Student: The target is a DUF2019 domain-containing protein from Bacillales, and the binder is a nanobody, a single antibody domain that binds through three CDR loops and some of its framework. Every structure and outcome here comes from a prediction model, not a measurement, and real binding may differ. Numbering simply runs along each chain.

Target: MKNDELIEEYVSLIIEQGKAFEDANDKLNNKLDSRAEKIFEKISKSNQLKKMIMYLNHENDYVKFAVASKVYSFEPELSKEALKKVADGDSLLKMVVEITLNEINN

Starting binder: QVQLVESGGGLVQAGGSLRLSCAASGSTFSKYIMGWYRQAPGKERELVAAIRWSGGRAYYADSVKGRFTISRDNAKNTVYLQMNSLKPEDTAVYYCAAIGETTILSYWGQGTQVTVSS

The two are predicted to dock like this:
């Protein structure tokens, strides 16, 4: 078991999925989402979820969003901080995250 | 899968109004945010308005606040964008999108052209 390799594979898939999102490539997005979720299941079953927390500081906004969504239940404040940075950024995801943040704070 | 089809675009004079429709078919959208994006020639695609499928507060780009209204009709699986007081700078292709609330999974329509003449 190589936990760094699993998390890095997950992050790589999310970066590609973000490009598919921006390119409006629905088919590729769907495929990458399924692959990323399968890798996430392996991360979860191997008790490596807490190692993902450091990726809340990743430079890619899609990685911040995806990781925050996965670790929110046990690191809500760090996840909110990462989501605020996505909302302040320039990605097409920005307004989606603003909606999410408003619900969390209410 | 999910399919989105936009309609209602066209040519209109400045100050006029148009109503865009986005008909959704396929899966349940209860965990999606429905958005309207636009792309003017030579510019990046930008968010115009968004609303959760399940309801709640609508969100708008500053450039359209007070002029555009997003709404939805769950019975018809349709999202609308009412565009009033149109300006030439609103000229763009308008795209409907469904974006996951907790994922970056998304579905996009093919777009509808809006042209505002002065």
């Amino acid at each position: 078991m190589k936990n760094d390799e699993l998390i890095e594979e997950y992050v790589s898939l999310i970066i590609e999925q973000g490009k598919a999102f921006e390119d409006a490539n629905d088919k590729l997005n769907n495929k990458l989402d399924s692959r990323a979720e399968k890798i996430f299941e392996k991360i979860s079953k191997s008790n490596q979820l807490k190692k993902m927390i450091m990726y809340l500081n990743h430079e890619n906004d899609y990685v911040k969003f995806a990781v925050a969504s996965k670790v929110y239940s046990f690191e809500p404040e760090l996840s909110k901080e990462a989501l605020k940075k996505v909302a302040d950024g320039d990605s097409l995801l920005k307004m989606v995250v603003e909606i999410t943040l408003n619900e969390i704070n209410n | 899968q999910v399919q989105l089809v936009e309609s209602g675009g066209g040519l209109v004079q400045a100050g006029g109004s148009l109503r865009l429709s986005c008909a959704a078919s396929g899966s349940t959208f209860s965990k999606y945010i429905m958005g309207w994006y636009r792309q003017a020639p030579g510019k990046e695609r930008e968010l115009v308005a968004a609303i959760r499928w399940s309801g709640g507060r609508a969100y708008y780009a500053d450039s359209v606040k007070g002029r555009f209204t997003i709404s939805r009709d769950n019975a018809k699986n349709t999202v609308y964008l009412q565009m009033n007081s149109l300006k030439p700078e609103d000229t763009a292709v308008y795209y409907c999108a469904a974006i996951g609330e907790t994922t970056i999974l998304s579905y996009w329509g093919q777009g509808t052209q809006v042209t505002v003449s002065s």

Is the T102I+T103Y candidate, with both swaps in CDR3, a stronger binder than the start?

Tutor: No, it's predicted to be weaker, so the start remains the current lead. The backbone of binder residue 102 hydrogen-bonds to target S69 with either side chain. T103 only grazes target D33 and F65, and Y103 keeps just the F65 touch. Nearby, binder L105 loses its contact with D33. Perhaps the bulky tyrosine disturbs its neighbour, but the two swaps came together, so neither can be blamed alone.

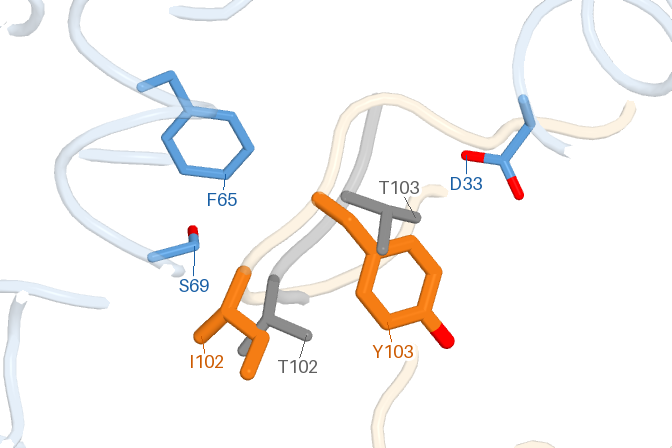
Close-up of T102I+T103Y, old side chains gray and new ones orange, with target D33, F65 and S69 in blue. These views use one predicted model apiece and draw its polar contacts as dashes; the text goes by what most predictions agree on, which may be fewer bonds.

Student: What would you expect if G100E+T102A, also in CDR3, were applied to the lead?

Tutor: Expect roughly unchanged binding, by prediction; the lead stays. G100 touches target V96 only slightly, and E100 finds no steady partner. A102 keeps the backbone hydrogen bond to S69, which makes sense because that bond doesn't use the side chain. Little is lost and little gained.

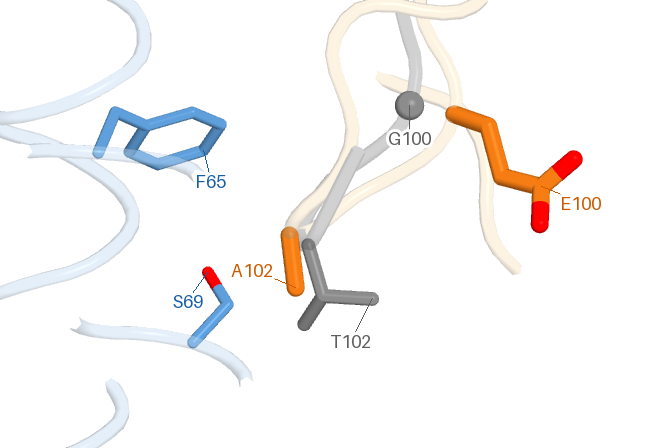
Close-up of G100E+T102A, with target F65 and S69.

Student: Does G55T+A58T+G100S, two swaps in CDR2 and one in CDR3, bring about stronger binding than the current lead?

Tutor: Yes, stronger binding is predicted, and all three swaps carry forward. Yet the new side chains do little themselves: T55 only brushes target E103, while T58 and S100 have no steady contact. The gains appear elsewhere on the binder. R45 now lies against target L92, T103 hydrogen-bonds to D33, and I104 reaches I14. The contacts don't show which swap brings this about.

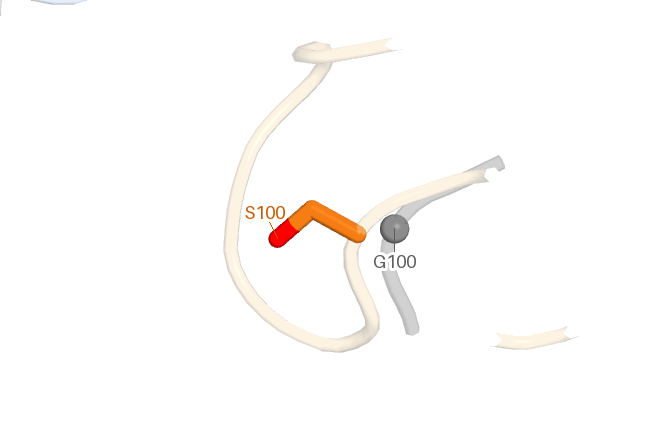
Close-up of G100S, where no target residue is close enough to be drawn.

Student: Does R52Y+I104L+Y107D, one swap in CDR2 and two in CDR3, make this binder weaker?

Tutor: No, binding is predicted to be about unchanged, and the lead stays. R52 has a salt bridge with target E103. Y52 can't form one, but it rests on I99 and E103, and binder R57 picks up a salt bridge to E103 instead. L104 stays in the greasy pocket, trading I14 and F21 for L93. D107 sits near target D26, an unfavourable pairing of like charges, and T103 loses its bond to D33. Gains and losses may roughly cancel.

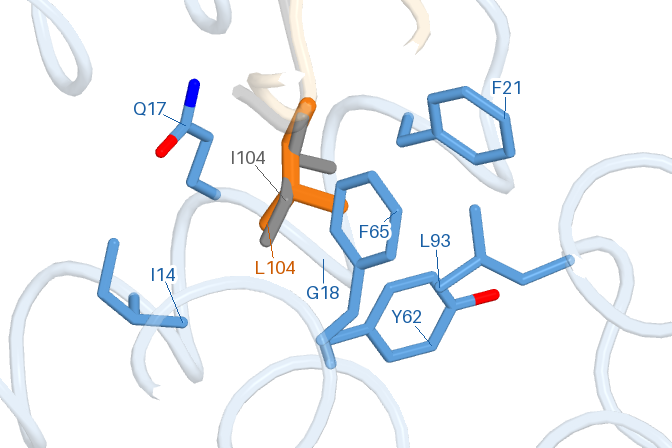
Close-up of I104L, with target I14, Q17, G18, F21, Y62, F65 and L93.

Student: Is the R57T candidate, a single CDR2 swap, a stronger binder?

Tutor: No, it's predicted to bind about as well, so the lead stays. R57 lies against target E103, and T57 hydrogen-bonds to the same residue. A small polar side chain seems able to stand in for the arginine here, and since this swap is alone, the comparison is clean.

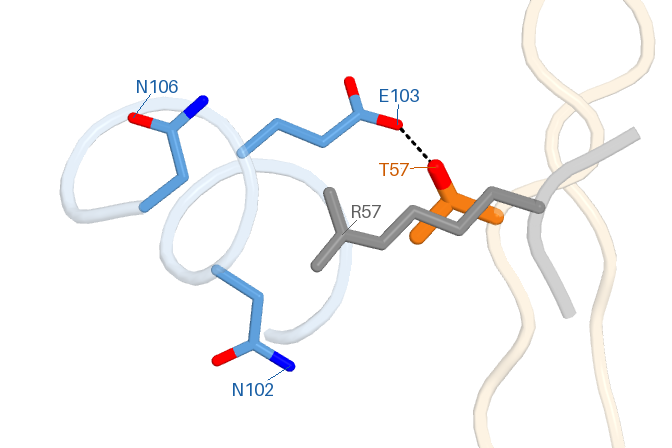
Close-up of R57T, with target N102, E103 and N106.

Student: What would you expect if I99Q+I104V, both in CDR3, were applied to the lead?

Tutor: Expect roughly unchanged binding again, by prediction; the lead stays. Q99 keeps the contacts I99 makes with target F21 and V96. V104, one carbon smaller than isoleucine, gives up I14 and F65 but still meets Q17, F21 and Y62, and its backbone still bonds to N29. Binder Y37 does lose a hydrogen bond to the backbone of L92. The pocket seems to accept a slightly smaller greasy residue.

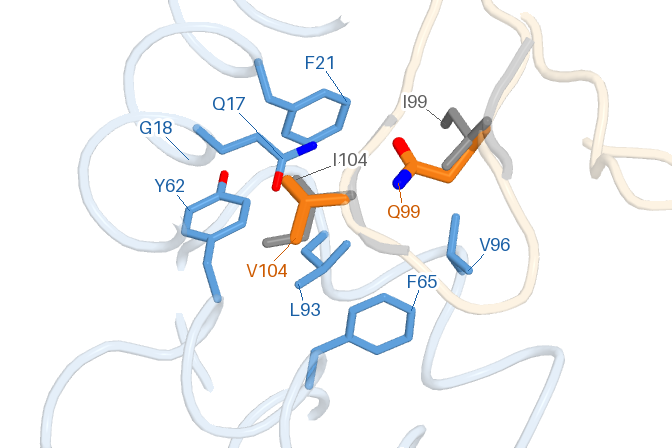
Close-up of I99Q+I104V, with target Q17, G18, F21, Y62, F65, L93 and V96.

Student: Does R52S+R57T+E101K+I104V, two swaps in CDR2 and two in CDR3, bring about stronger binding than that of the current lead?

Tutor: Yes, stronger binding is predicted, and all four swaps carry forward. R52's salt bridge with target E103 gives way to a hydrogen bond from S52, while K101 forms a new salt bridge with E103, where E101 had only grazed F65. Turning a negative side chain positive near a negative target residue plausibly helps. R57T alone looked neutral, and I104V looked neutral alongside I99Q, which points towards R52S or E101K without separating them.

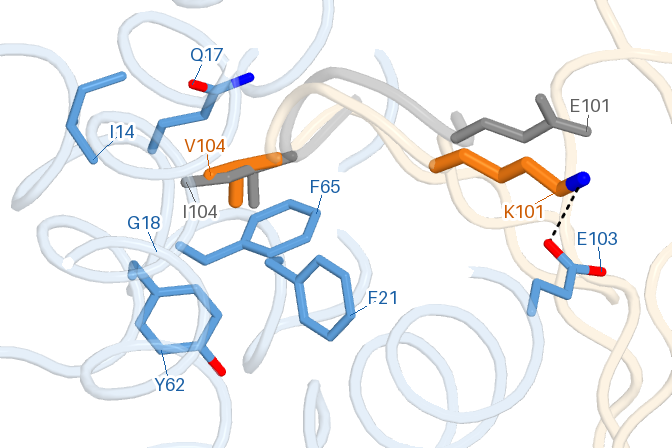
Close-up of E101K+I104V, with target I14, Q17, G18, F21, Y62, F65 and E103.

Student: Does I33M, in CDR1, make this binder a weaker one?

Tutor: Yes, weaker, according to the prediction, so the lead stays. I33 nestles against target M95, V96 and I99, whereas M33 keeps only V96. Binder Y37 and A50 also lose M95. Both side chains are greasy, so the longer, unbranched shape probably fits less well. This swap is alone, so the loss belongs to it.

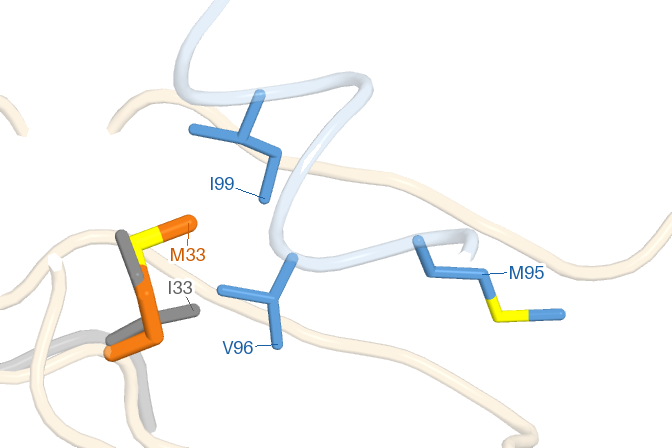
Close-up of I33M, with target M95, V96 and I99.

Student: Is the I33V+S106G candidate, one swap in CDR1 and one in CDR3, a stronger binder?

Tutor: Yes, it's predicted to be stronger, and both swaps carry forward. V33 holds all three of I33's contacts: M95, V96 and I99. S106 rests on target F21 and hydrogen-bonds to N29; G106 gives that up for faint touches. In return, Y37 hydrogen-bonds to the backbone of M95, R45 regains L92, and A50 reaches I99. Those gains may outweigh the losses, but the pair can't be split.

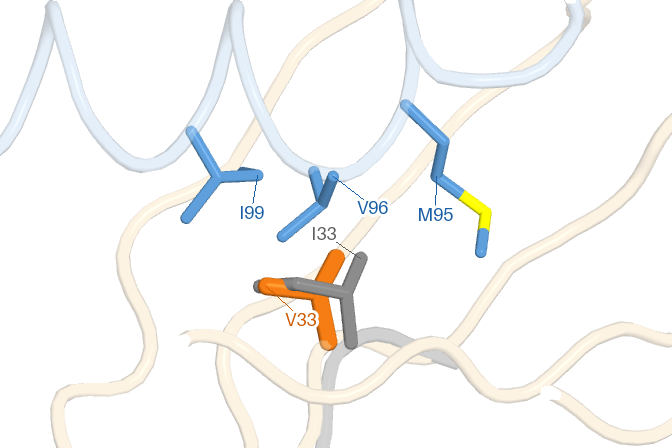
Close-up of I33V, with target M95, V96 and I99.

Student: What would you expect if A50Q+Y59G+A97N were tried, with the first two in CDR2 and the last in CDR3?

Tutor: Expect much weaker binding, by prediction; the lead stays. Q50 gains a hydrogen bond to the backbone of target M95 and touches V96, but Y59 loses its contact with E98 on becoming glycine, and N97 no longer rests on M95. V33 and Y37 lose M95 as well. Polar bulk probably suits this greasy patch poorly, though the three swaps share the result.

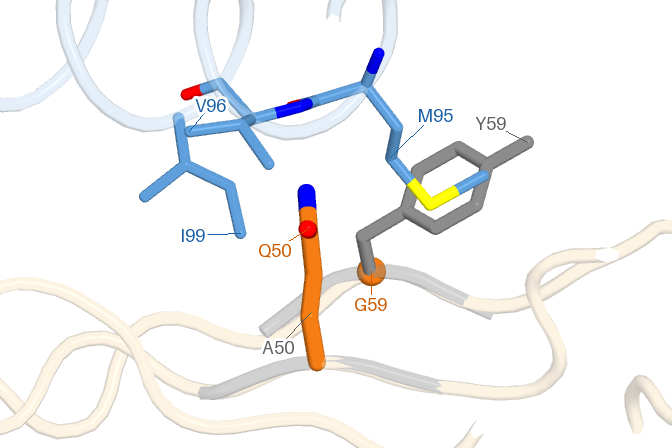
Close-up of A50Q+Y59G, the old binder laid onto the new pose, with target M95, V96 and I99.

Student: Does Y59W+V104Y, in CDR2 and CDR3, bring about stronger binding than the current lead?

Tutor: No, binding is predicted to weaken greatly, and the lead stays. That is striking, because both new side chains touch more of the target. W59 adds M95, I99 and a hydrogen bond to E98. Y104 adds F65, A66, L93 and bonds to Q17 and the backbone of G18. But Y37, R45 and A50 each lose a contact, and residue 104 loses its backbone bond to N29. Excess size may be the cost; more contacts don't guarantee a better prediction.

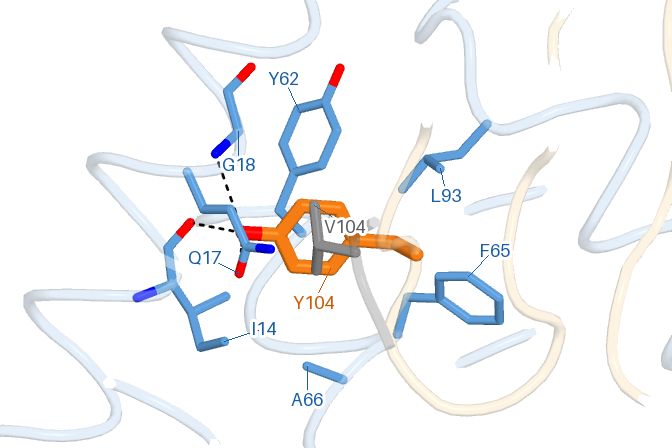
Close-up of V104Y, with target I14, Q17, G18, Y62, F65, A66 and L93.

Student: Does A50L+T102N, in CDR2 and CDR3, make the binder weaker?

Tutor: Yes, weaker, the model predicts, so the lead stays. L50 adds target V96 to A50's contacts with M95 and I99, and N102 gains a backbone bond to S69. Meanwhile V33 and Y37 both lose M95. A larger side chain at 50 probably crowds those neighbours, although T102N came with it.

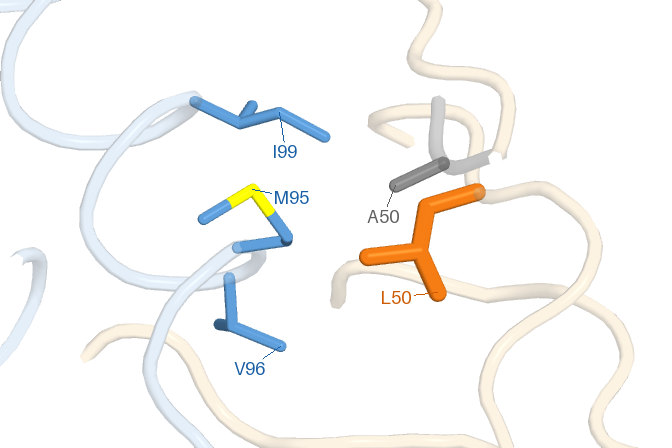
Close-up of A50L, with target M95, V96 and I99.

Student: Is G35S+S100G+K101G+G106N, one swap in CDR1 and three in CDR3, a stronger binder?

Tutor: No, it's predicted to be far weaker, and the lead stays. The whole binder shifts on the target. Losing K101 removes the salt bridge with E103, and N106 swaps faint touches on F21, D26 and N29 for faint ones on N30 and D33. V33 and Y37 lose M95, while R45 gains a salt bridge with D26 that evidently doesn't compensate. The lost charge pairing is a likely factor, but four swaps are tangled together.

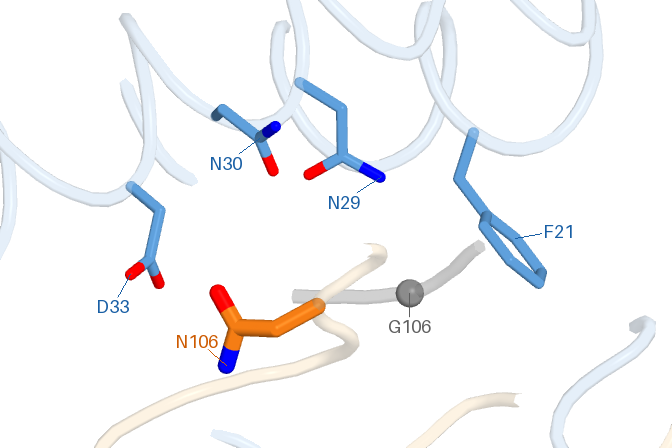
Close-up of G106N, with target F21, N29, N30 and D33.

Student: What would you expect if T102I+L105I, both in CDR3, were applied to the lead?

Tutor: Expect weaker binding, by prediction; the lead stays. I102 gains a backbone bond to S69, but I105 keeps only N30 and D33 where L105 also meets N29. Y37, R45 and L47 each lose a contact too. Leucine's shape may suit position 105 better, though the swaps aren't separated.

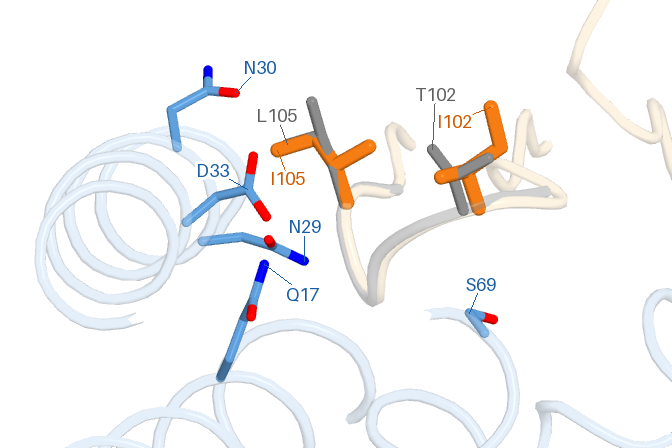
Close-up of T102I+L105I, with target Q17, N29, N30, D33 and S69.

Student: Does M34L, in CDR1, bring about stronger binding than that of the current lead?

Tutor: Yes, stronger binding is predicted, and L34 carries forward. The swap is alone, so the credit is its own, but the contacts don't explain it: M34 and L34 both make only slight contact with target M95.

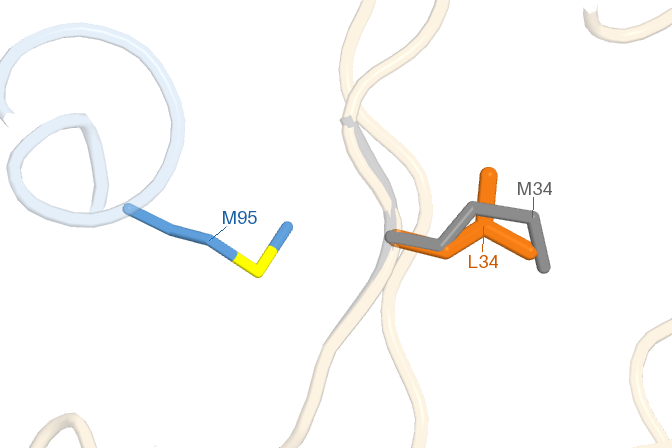
Close-up of M34L, with target M95.

Student: Does T103I+G106I+Y107L, all in CDR3, make this binder weaker?

Tutor: Yes, much weaker, by prediction, so the lead stays. The binder shifts again. T103's hydrogen bond to target D33 disappears, and I103 lies against E37 and K70 instead. I106 reaches F21, while L107 trades D26 for N30. V33 loses M95 and V96. Greasy side chains probably suit this polar edge poorly, but no single swap can be singled out.

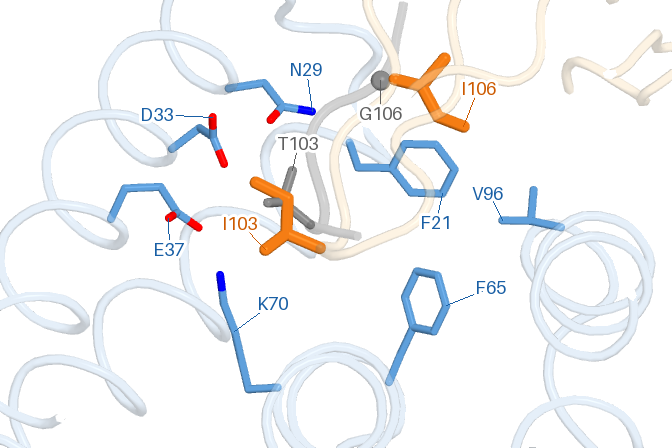
Close-up of T103I+G106I, with target F21, N29, D33, E37, F65, K70 and V96.

Student: Is the G35D+S52G candidate, in CDR1 and CDR2, a stronger binder?

Tutor: No, it's predicted to be far weaker, and the lead stays. G52 loses the hydrogen bond to target E103, and D35 brings a negative charge close to greasy V96. The binder shifts, and V33 loses M95 while Y37 loses L92. A buried charge without a partner is a plausible cause, shared with the lost bond.

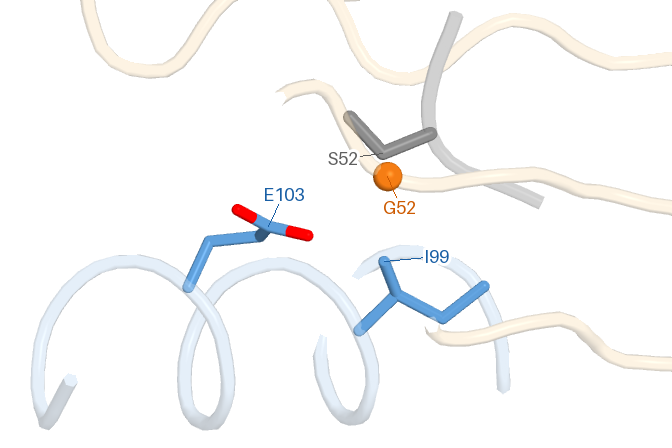
Close-up of S52G, with target I99 and E103.

Student: What would you expect if K101S+T103S+G106S, all in CDR3, were applied to the lead?

Tutor: Expect weaker binding, by prediction; the lead stays. S103 keeps the bond to D33, and S106 regains F21 and a bond to N29. K101, however, loses its salt bridge with E103. That lost charge pairing is the likeliest reason, though not an isolated one.

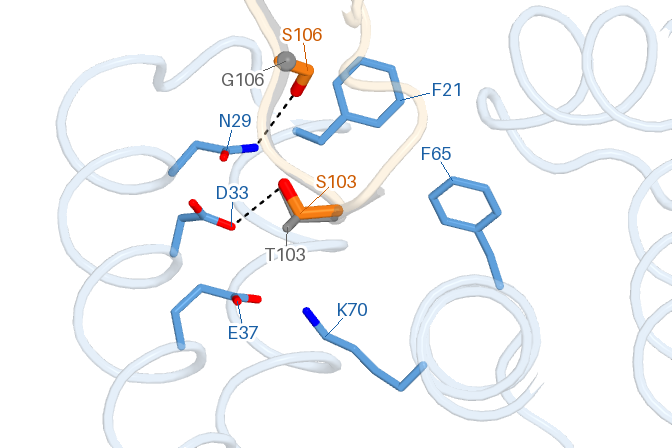
Close-up of T103S+G106S, with target F21, N29, D33, E37, F65 and K70.

Student: Which candidate finishes as the overall best?

Tutor: The one that took M34L on top of the earlier gains. It is predicted to bind far better than the start.

Final binder: QVQLVESGGGLVQAGGSLRLSCAASGSTFSKYVLGWYRQAPGKERELVAAISWSTGTTYYADSVKGRFTISRDNAKNTVYLQMNSLKPEDTAVYYCAAISKTTVLGYWGQGTQVTVSS

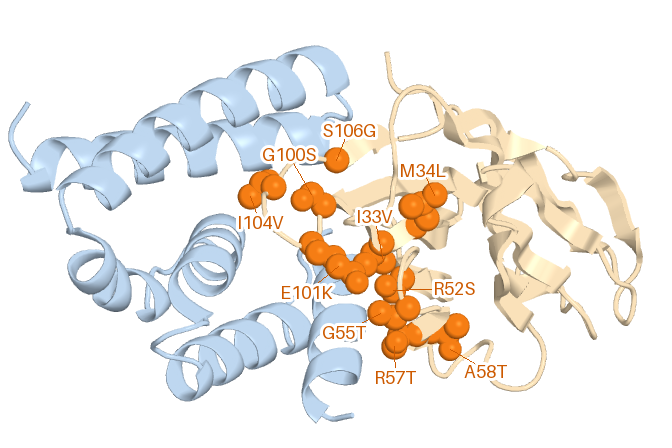
The whole final complex, target pale blue and binder pale orange, with side chains that differ from the start as orange spheres.

Student: So what does this target want from a binder?

Tutor: The predictions favor a snug greasy centre with polar and charged contacts around it. Against target M95, V96 and I99, position 33 wants a compact branched side chain: valine or isoleucine, not methionine. Small residues look best at 35 and 50, since every larger one tried there came in a weaker candidate, always with other swaps. Y37 supports this patch from the framework.

In the pocket by I14, Q17 and Y62, position 104 accepts valine, isoleucine or leucine; tyrosine appeared only in a much weaker pair. L105 is best kept, with some doubt.

Around E103, the predictions favor a lysine at 101 and small polar residues at 52 and 57. Both candidates that removed K101 fared worse, though never by that swap alone. Near D33, T103 is the safer choice, and at 106 glycine did best, again in combination.

Avoid adding bulk just to collect contacts, and avoid placing negative charge near the greasy patch. And keep M34L in mind: a swap can help in the predictions without its contacts showing why.